Q: A phenylalanine and a proline sit side by side in a loop of the target site. Which protein is this?

A: A restriction endonuclease from Betaproteobacteria, possibly just one domain, paired with a 77-residue minibinder. Every structure and binding outcome here is computed, not measured.

Q: The target sequence is MAMPNSSEKYDLEIEALNQFADALAGLWGEQRFAFRELRSPPEPDALCTLDGRPLHVEVGHFYGTQSDAKQLLGRQGKSAATAHEMHQSAQVPLDVRLLTPLNRLLADKATKSYHAPRVWLLVRSVFPLWGLADFRAHRADIAVPAKHPFEQIWLLCGPRSAAGLLRLA

The starting binder is MSSSSSSSAALRDRYDKFAIRNGLAFLAELAAAGLLTPDERAELDRLRGVDPDEFSDEDLEAFDRLLRRIKAKAEAQ

Structure prediction before any mutation:
């Protein structure tokens, strides 16, 4: 099963934010970003700092499975894919199958209002077949909506010790 | 020097329990669609019987091989 329980959800978010801080420090050569604490709706998922000033980060995990699509678009248990729909989805080329739910995640996050003055979106991929090179090769097919509430949008992927970063917006 | 030992450390870094769980879920979707060979399906079934937190080095190596084989097949299309 790809879906985390609520304790695992917190662990995933904390891990994502710590990896993001480490990756940004590597990218910038200095520690400008720090994760501070998890928050609850209507605030974004995390309170952080950038150069000592408040910054909120919304976290979205990308799983790369059919369950991921249901989790993002109709996840409250009412819309289940049929066996036929699952078979048709699995026949679609891998890149199309992965990019569709990634673009849905971006679209969903872009339509929401966040109760914070300064918000970044962090998309963290936990799909093991794709790393930074794969996402970079398909950059033109990653559809960031023209209108969104985020100051910056980042994709984080790859192993914990050497996470890859891709600036999406 | 043992390349197997180096490979195991790299695989442990690459695959935490969430990456393993997600990869198995993805492979199960392919199996349901009839896209795995019988040997690939048998290996998937074995790996699905193992708790991701309890994957041995051998389990991680088998998991990585299966994913790499599937990725290679997808890229050859």
């Amino acid at each position: 099963m790809a879906m985390p329980n609520s304790s695992e959800k917190y662990d995933l978010e904390i891990e994502a934010l710590n990896q993001f801080a480490d990756a940004l420090a590597g990218l910038w050569g200095e520690q400008r970003f720090a994760f501070r604490e998890l928050r609850s709706p209507p605030e974004p998922d995390a309170l952080c700092t950038l150069d000592g000033r408040p910054l909120h980060v919304e976290v979205g995990h990308f799983y790369g499975t059919q369950s991921d699509a249901k989790q993002l678009l109709g996840r409250q248990g009412k819309s289940a894919a049929t066996a036929h729909e699952m078979h048709q989805s699995a026949q679609v080329p891998l890149d199309v199958r992965l990019l569709t739910p990634l673009n849905r995640l971006l679209a969903d996050k872009a339509t929401k209002s966040y109760h914070a003055p300064r918000v970044w979106l962090l998309v963290r991929s936990v799909f093991p077949l794709w790393g930074l090179a794969d996402f970079r090769a398909h950059r033109a097919d990653i559809a960031v909506p023209a209108k969104h509430p985020f100051e910056q949008i980042w994709l984080l992927c790859g192993p914990r010790s050497a996470a890859g970063l891709l600036r999406l917006a | 020097m043992s390349s197997s030992s180096s490979s195991s450390a790299a695989l442990r870094d690459r695959y935490d329990k969430f990456a393993i769980r997600n990869g198995l879920a993805f492979l199960a979707e392919l199996a349901a669609a009839g896209l795995l060979t019988p040997d690939e399906r048998a290996e998937l079934d074995r790996l699905r019987g193992v708790d991701p937190d309890e994957f041995s080095d051998e389990d991680l190596e088998a998991f990585d091989r299966l994913l790499r084989r599937i990725k290679a097949k997808a890229e050859a299309q």

How are swaps judged?

A: Each round alters binder residues in the baseline, the best design so far. Only an improvement replaces it.

Q: Binder loop residue Asp16 lies near the target's like-charged Glu15. Will the target be bound less tightly after D16K?

A: Yes, less tightly, the prediction says. Lys16 only grazes Glu15, and binder Arg21 leaves target Met1. Reversing the charge yields no salt bridge.

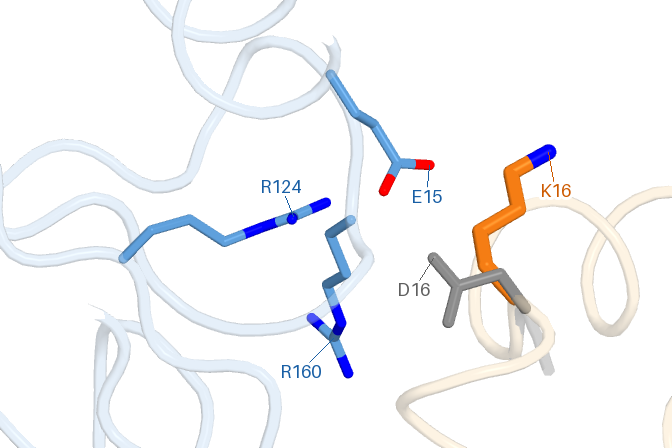
D16K near Glu15, Arg124 and Arg160, with the old side chain gray, the new one orange and target residues blue. Here and below, any dashes link polar atoms that lie close in one sampled model; the discussion ignores those that don't recur across predictions.

Q: Ala25 in binder helix 2 brushes target Thr65, and loop residue Leu35 rests on target Ala90. What is the binding outcome of A25S/L35K?

A: Improved binding is predicted, making this the baseline. Ser25 hydrogen-bonds to target Asp68, and Lys35 to Ala90's backbone. Either polar link could help, as could new backbone bonds from binder helix 1 to target Arg160.

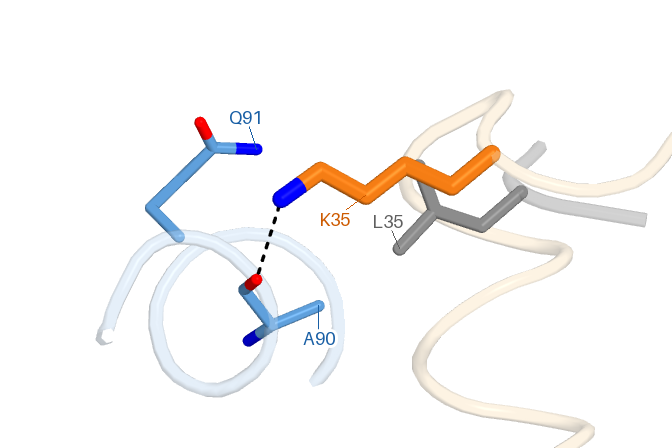
L35K beside target Ala90 and Gln91.

Q: Binder Arg12 makes one of those backbone bonds, while Leu30 skims target Ala90. Would R12Q/L30D strengthen the grip?

A: No, the modelled grip weakens. Gln12 bonds to target Gln19 and Asp30 pairs with target Arg97, but the pose shifts and binder Asp13 loses its bonds to target Arg160 and Ser161, perhaps outweighing the gains.

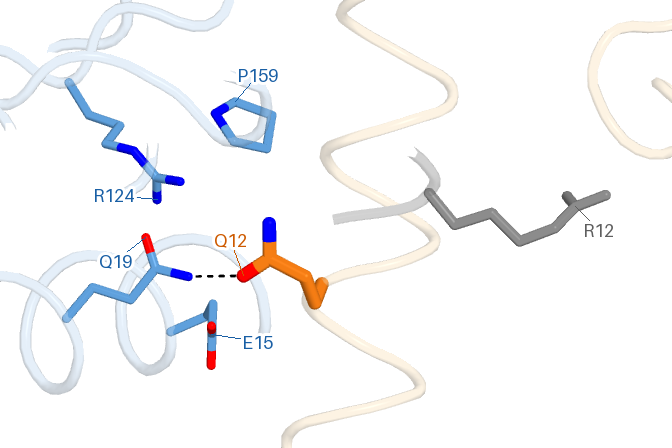
R12Q near target Glu15, Gln19, Arg124 and Pro159, with the old binder laid onto the new pose.

Q: Binder Ser25 bonds to target Asp68, and Ala28 just reaches target Met86. Does S25P/A28E make the association less stable?

A: Yes, it is predicted to be less stable. The Asp68 bond goes, Glu28 finds no lasting partner, and binder Asn22 loses its bond to target Val126. Proline may distort helix 2.

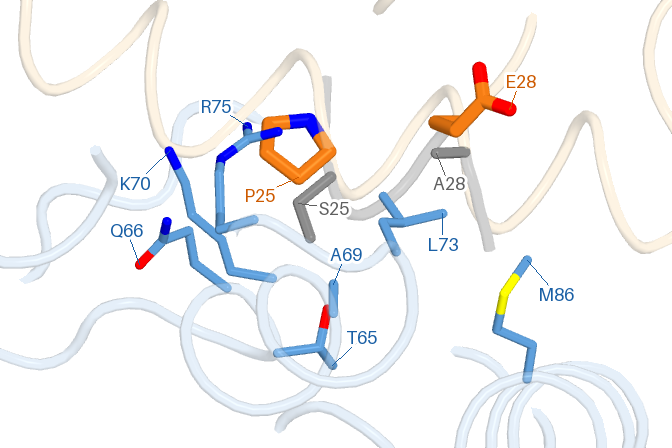
S25P/A28E near target Gln66, Arg75 and Met86.

Q: Binder Asp16 grazes target Arg124 and Arg160, while Leu67 in helix 4 lies against target Pro128 and Leu129. In the model, does D16E/L67E tighten or loosen the complex?

A: It loosens it. Glu16 brushes target Pro159. Glu67 keeps leucine's contacts and adds a salt bridge to Arg160, but the pose moves and helix 1 loses backbone bonds. Charge may suit that nonpolar patch poorly.

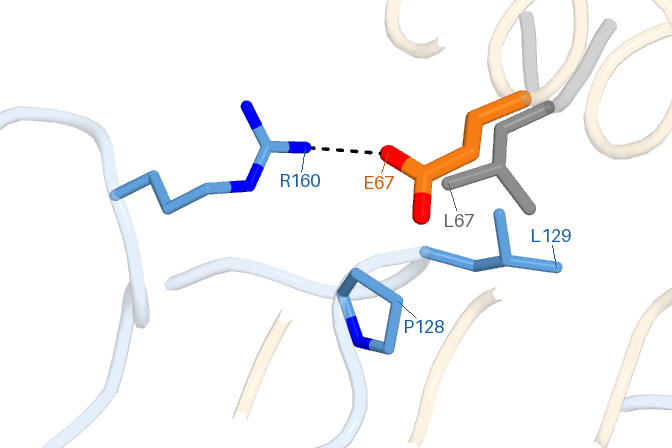
L67E with target Pro128, Leu129 and Arg160.

Q: Binder Phe26, in helix 2, nestles among target Leu94, Arg97, Phe127 and Leu129. After F26D, how well does it bind?

A: Probably far less well. The pose shifts, and Asp26 hydrogen-bonds to target Thr65 and Gln66 instead. A small, charged side chain presumably cannot replace a ring in this largely hydrophobic pocket.

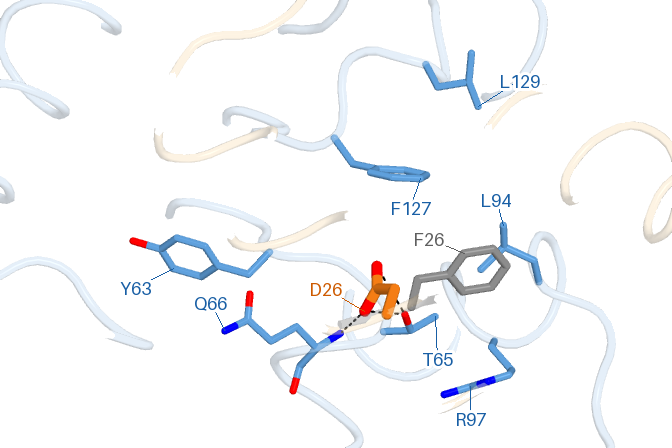
F26D among target Thr65, Gln66, Leu94, Phe127 and Leu129.

Q: Binder Ser25 bonds to target Asp68, and Ala33 touches target His87. Will the target be held less tightly after S25N/A33H?

A: Yes, less tightly in the model. His33 adds packing and bonds to the backbone of target Met86 and His87, but Asn25 has no stable contact. Losing the Asp68 bond may be the cost, though neither swap is isolated.

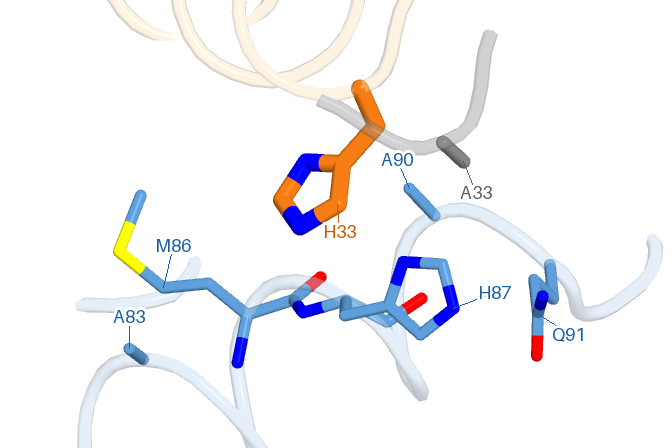
A33H beside target Met86, His87 and Ala90.

Q: Binder Asp13 contacts target Pro159, Arg160 and Ser161, and Phe26 fills its pocket. How would you characterise D13P/F26N?

A: Predicted binding is severely impaired, and no reliable pose emerges, so contacts cannot be read. Losing the ring is a plausible cause, but proline may also disrupt helix 1.

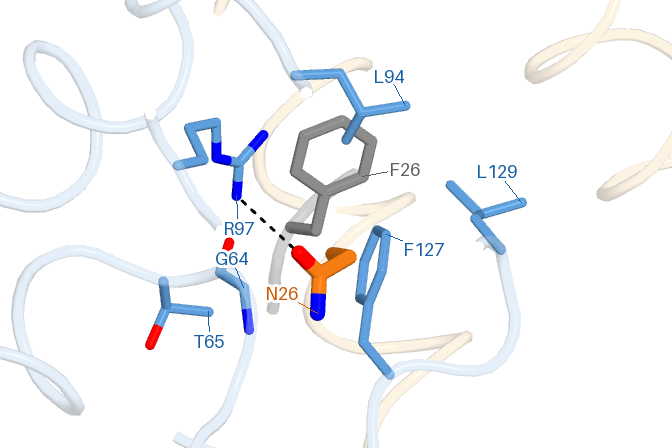
F26N with target Leu94, Arg97, Phe127 and Leu129.

Q: Binder Arg21 forms a salt bridge with target Glu8, while Asn22 touches target Tyr63 and bonds to Val126's backbone. Would R21K/N22S strengthen the grip?

A: No, predicted binding stays roughly where it was. Lys21 trades the bridge for contact with target Met1. Ser22 bonds to Tyr63's backbone and touches Val126, so a small polar substitute seems adequate.

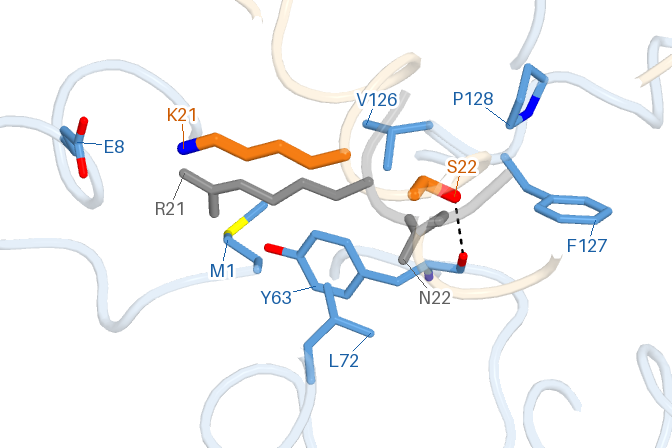
R21K/N22S near target Met1, Glu8, Tyr63 and Val126.

Q: Binder Phe26 spans target Leu94, Arg97, Phe127 and Leu129. Does F26M make the association less stable?

A: Yes, computed stability falls. Met26 keeps Phe127 and Leu129 but loses the other two. Hydrophobicity alone seems insufficient without the ring's breadth.

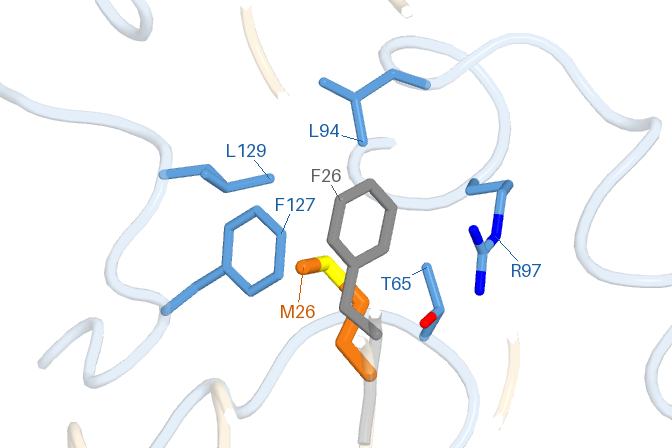
F26M among target Leu94, Arg97, Phe127 and Leu129.

Q: Binder Asn22 and Lys35 bond to the target backbone at Val126 and Ala90, respectively. Does N22W/K35R tighten or loosen the modelled complex?

A: It loosens it greatly. Arg35 keeps the Ala90 bond. Trp22 spreads over target Tyr63, Leu72 and Phe127 through Leu129, but the Val126 bond goes, as do some helix 1 bonds. Tryptophan may be too bulky, though it is not tested alone.

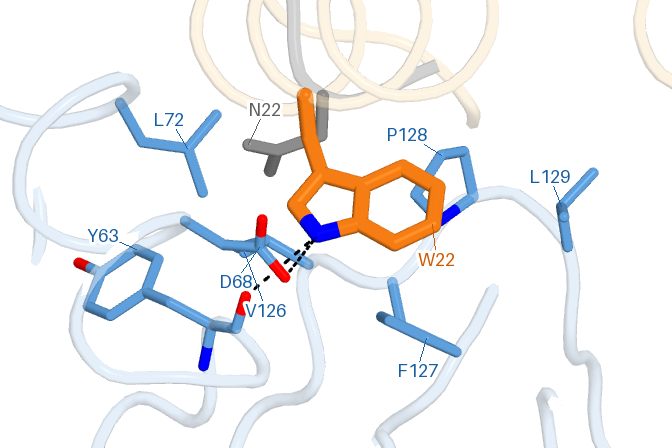
N22W among target Tyr63, Leu72, Val126 and Phe127.

Q: Binder Glu29 touches target Met86 and pairs with target Arg97. How well does the design bind after E29F?

A: Probably about as well as before. Phe29 lies against target Gln71 and Met86 in a shifted pose. That packing may offset the lost salt bridge and helix 1 bonds.

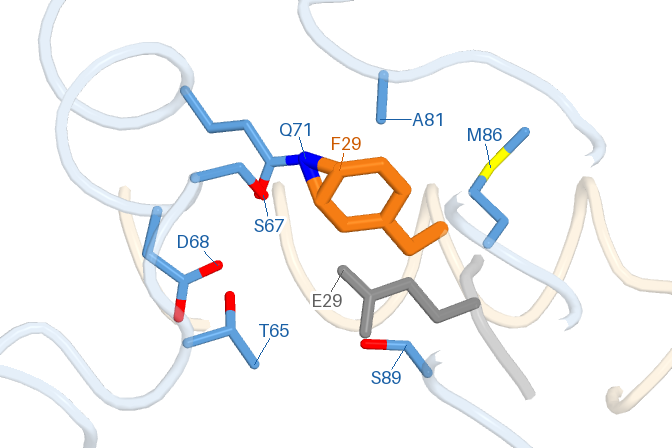
E29F near target Gln71 and Met86.

Q: Binder Ala32 skims target Met86 and His87, and Lys35 bonds to target Ala90. Will binding be less tight after A32E/K35L?

A: Yes, it is expected to be less tight. Glu32 rests on Met86 and Leu35 on Ala90. Backbone bonds to Ala90 and target Arg160 vanish, which may explain it.

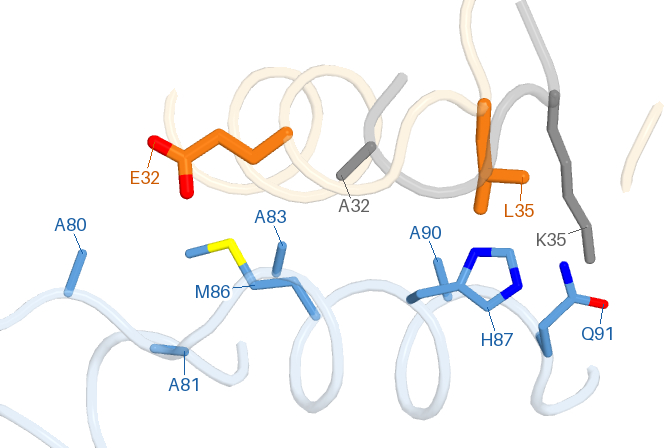
A32E/K35L near target Met86, His87 and Ala90.

Q: Binder Glu29 pairs with target Arg97. Lys71, in helix 4, pairs with target Asp134 and bonds to Leu129's backbone. What is the outcome of E29P/K71L?

A: Impaired binding is predicted. Pro29 touches target Met86, Ser89 and Ala90, while Leu71 hardly reaches the target. Both salt bridges go. Since E29F tolerates losing one, Lys71's lost links or proline's helix strain are likelier causes.

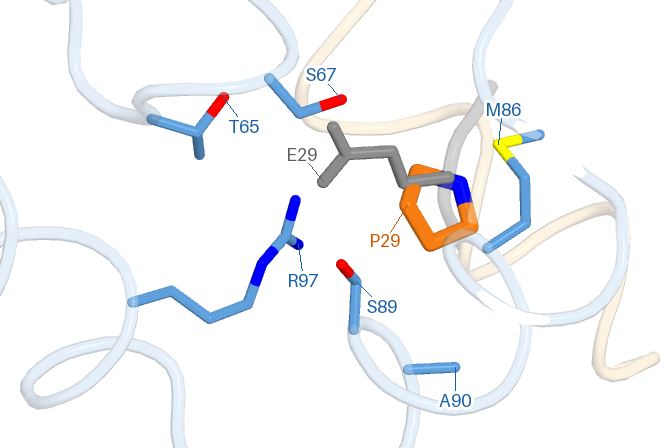
E29P near target Met86, Ser89, Ala90 and Arg97.

Q: Binder Lys35 bonds to target Ala90's backbone. Would K35L alone strengthen the grip?

A: No, it weakens the predicted grip. Leu35 touches Ala90 but its side chain cannot hydrogen-bond, and binder Phe26 loses contact with target Arg97. This suggests lysine contributes to the gain from A25S/L35K.

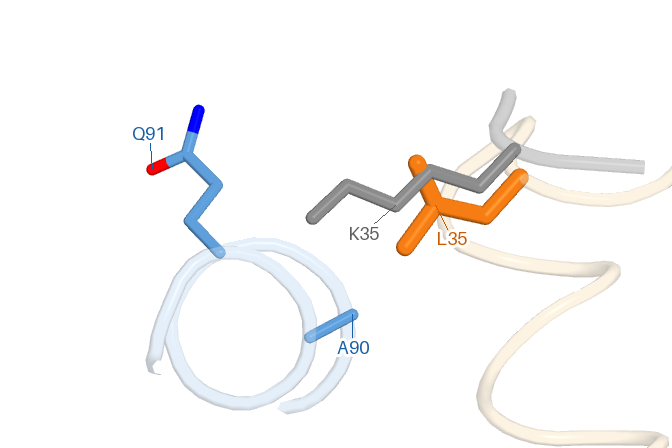
K35L beside target Ala90 and Gln91.

Q: Binder Leu67 covers target Pro128 and Leu129. Does L67V make the association less stable?

A: No, it becomes more stable in the model, and this is the new baseline. Val67 keeps both contacts, binder Asp16 gains a bond to target Gln19, and helix 1 loses some bonds and makes another. The smaller side chain may seat better, but the contacts do not settle why.

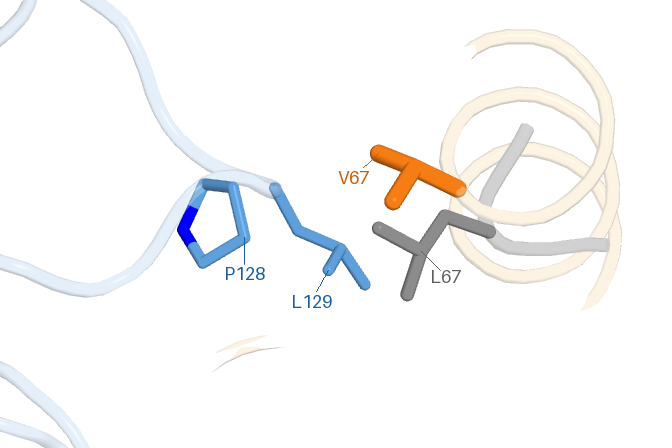
L67V against target Pro128 and Leu129.

Q: Binder Asp13 touches target Pro159 and bonds to Arg160's backbone, while Leu27 has no consistent partner. In the model, does D13N/L27F tighten or loosen the complex?

A: It tightens it, and both swaps are kept. Asn13 merely rests against Arg160, while Phe27 reaches target Leu129. Extra hydrophobic cover is a plausible reason, but neither swap is isolated.

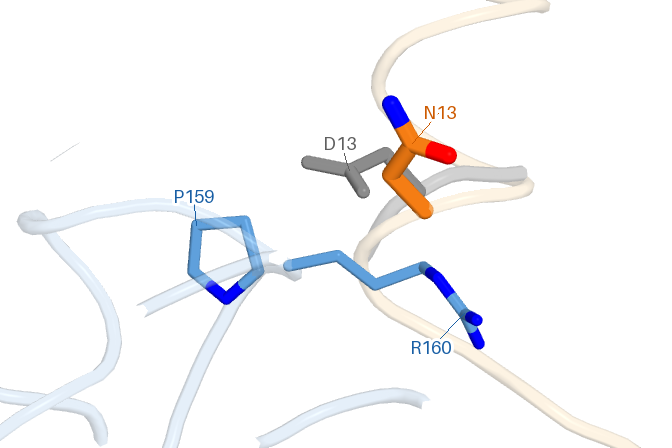
D13N beside target Pro159 and Arg160.

Q: Which design is best overall?

A: The one carrying D13N/A25S/L27F/L35K/L67V, predicted to bind far better than the start, with a confidently modelled interface.

Its sequence is MSSSSSSSAALRNRYDKFAIRNGLSFFAELAAAGKLTPDERAELDRLRGVDPDEFSDEDLEAFDRLVRRIKAKAEAQ

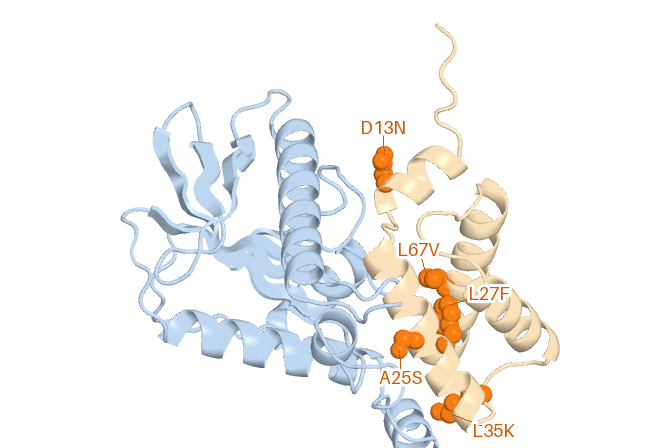
The final complex, target pale blue and binder pale orange, with side chains that differ from the start as orange spheres.

Q: What does this target want from a binder?

A: The predictions favor hydrophobic cover on the target loop from Phe127 to Leu129, with an aromatic ring at binder position 26, compact Val67 and possibly Phe27. Around that core, they favor a small polar residue at 22, Lys35 reaching target Ala90's backbone, and probably Lys71 pairing with target Asp134. Ser25 may help, although its Asp68 bond is absent from the final model. Positions 21 and 29 appear more forgiving.

They disfavor smaller or polar residues at 26, lysine at 16 and leucine at 35. Judging from paired swaps only, also avoid helix prolines, bulk at 22, and acidic residues at 30 or 67, even when these form salt bridges.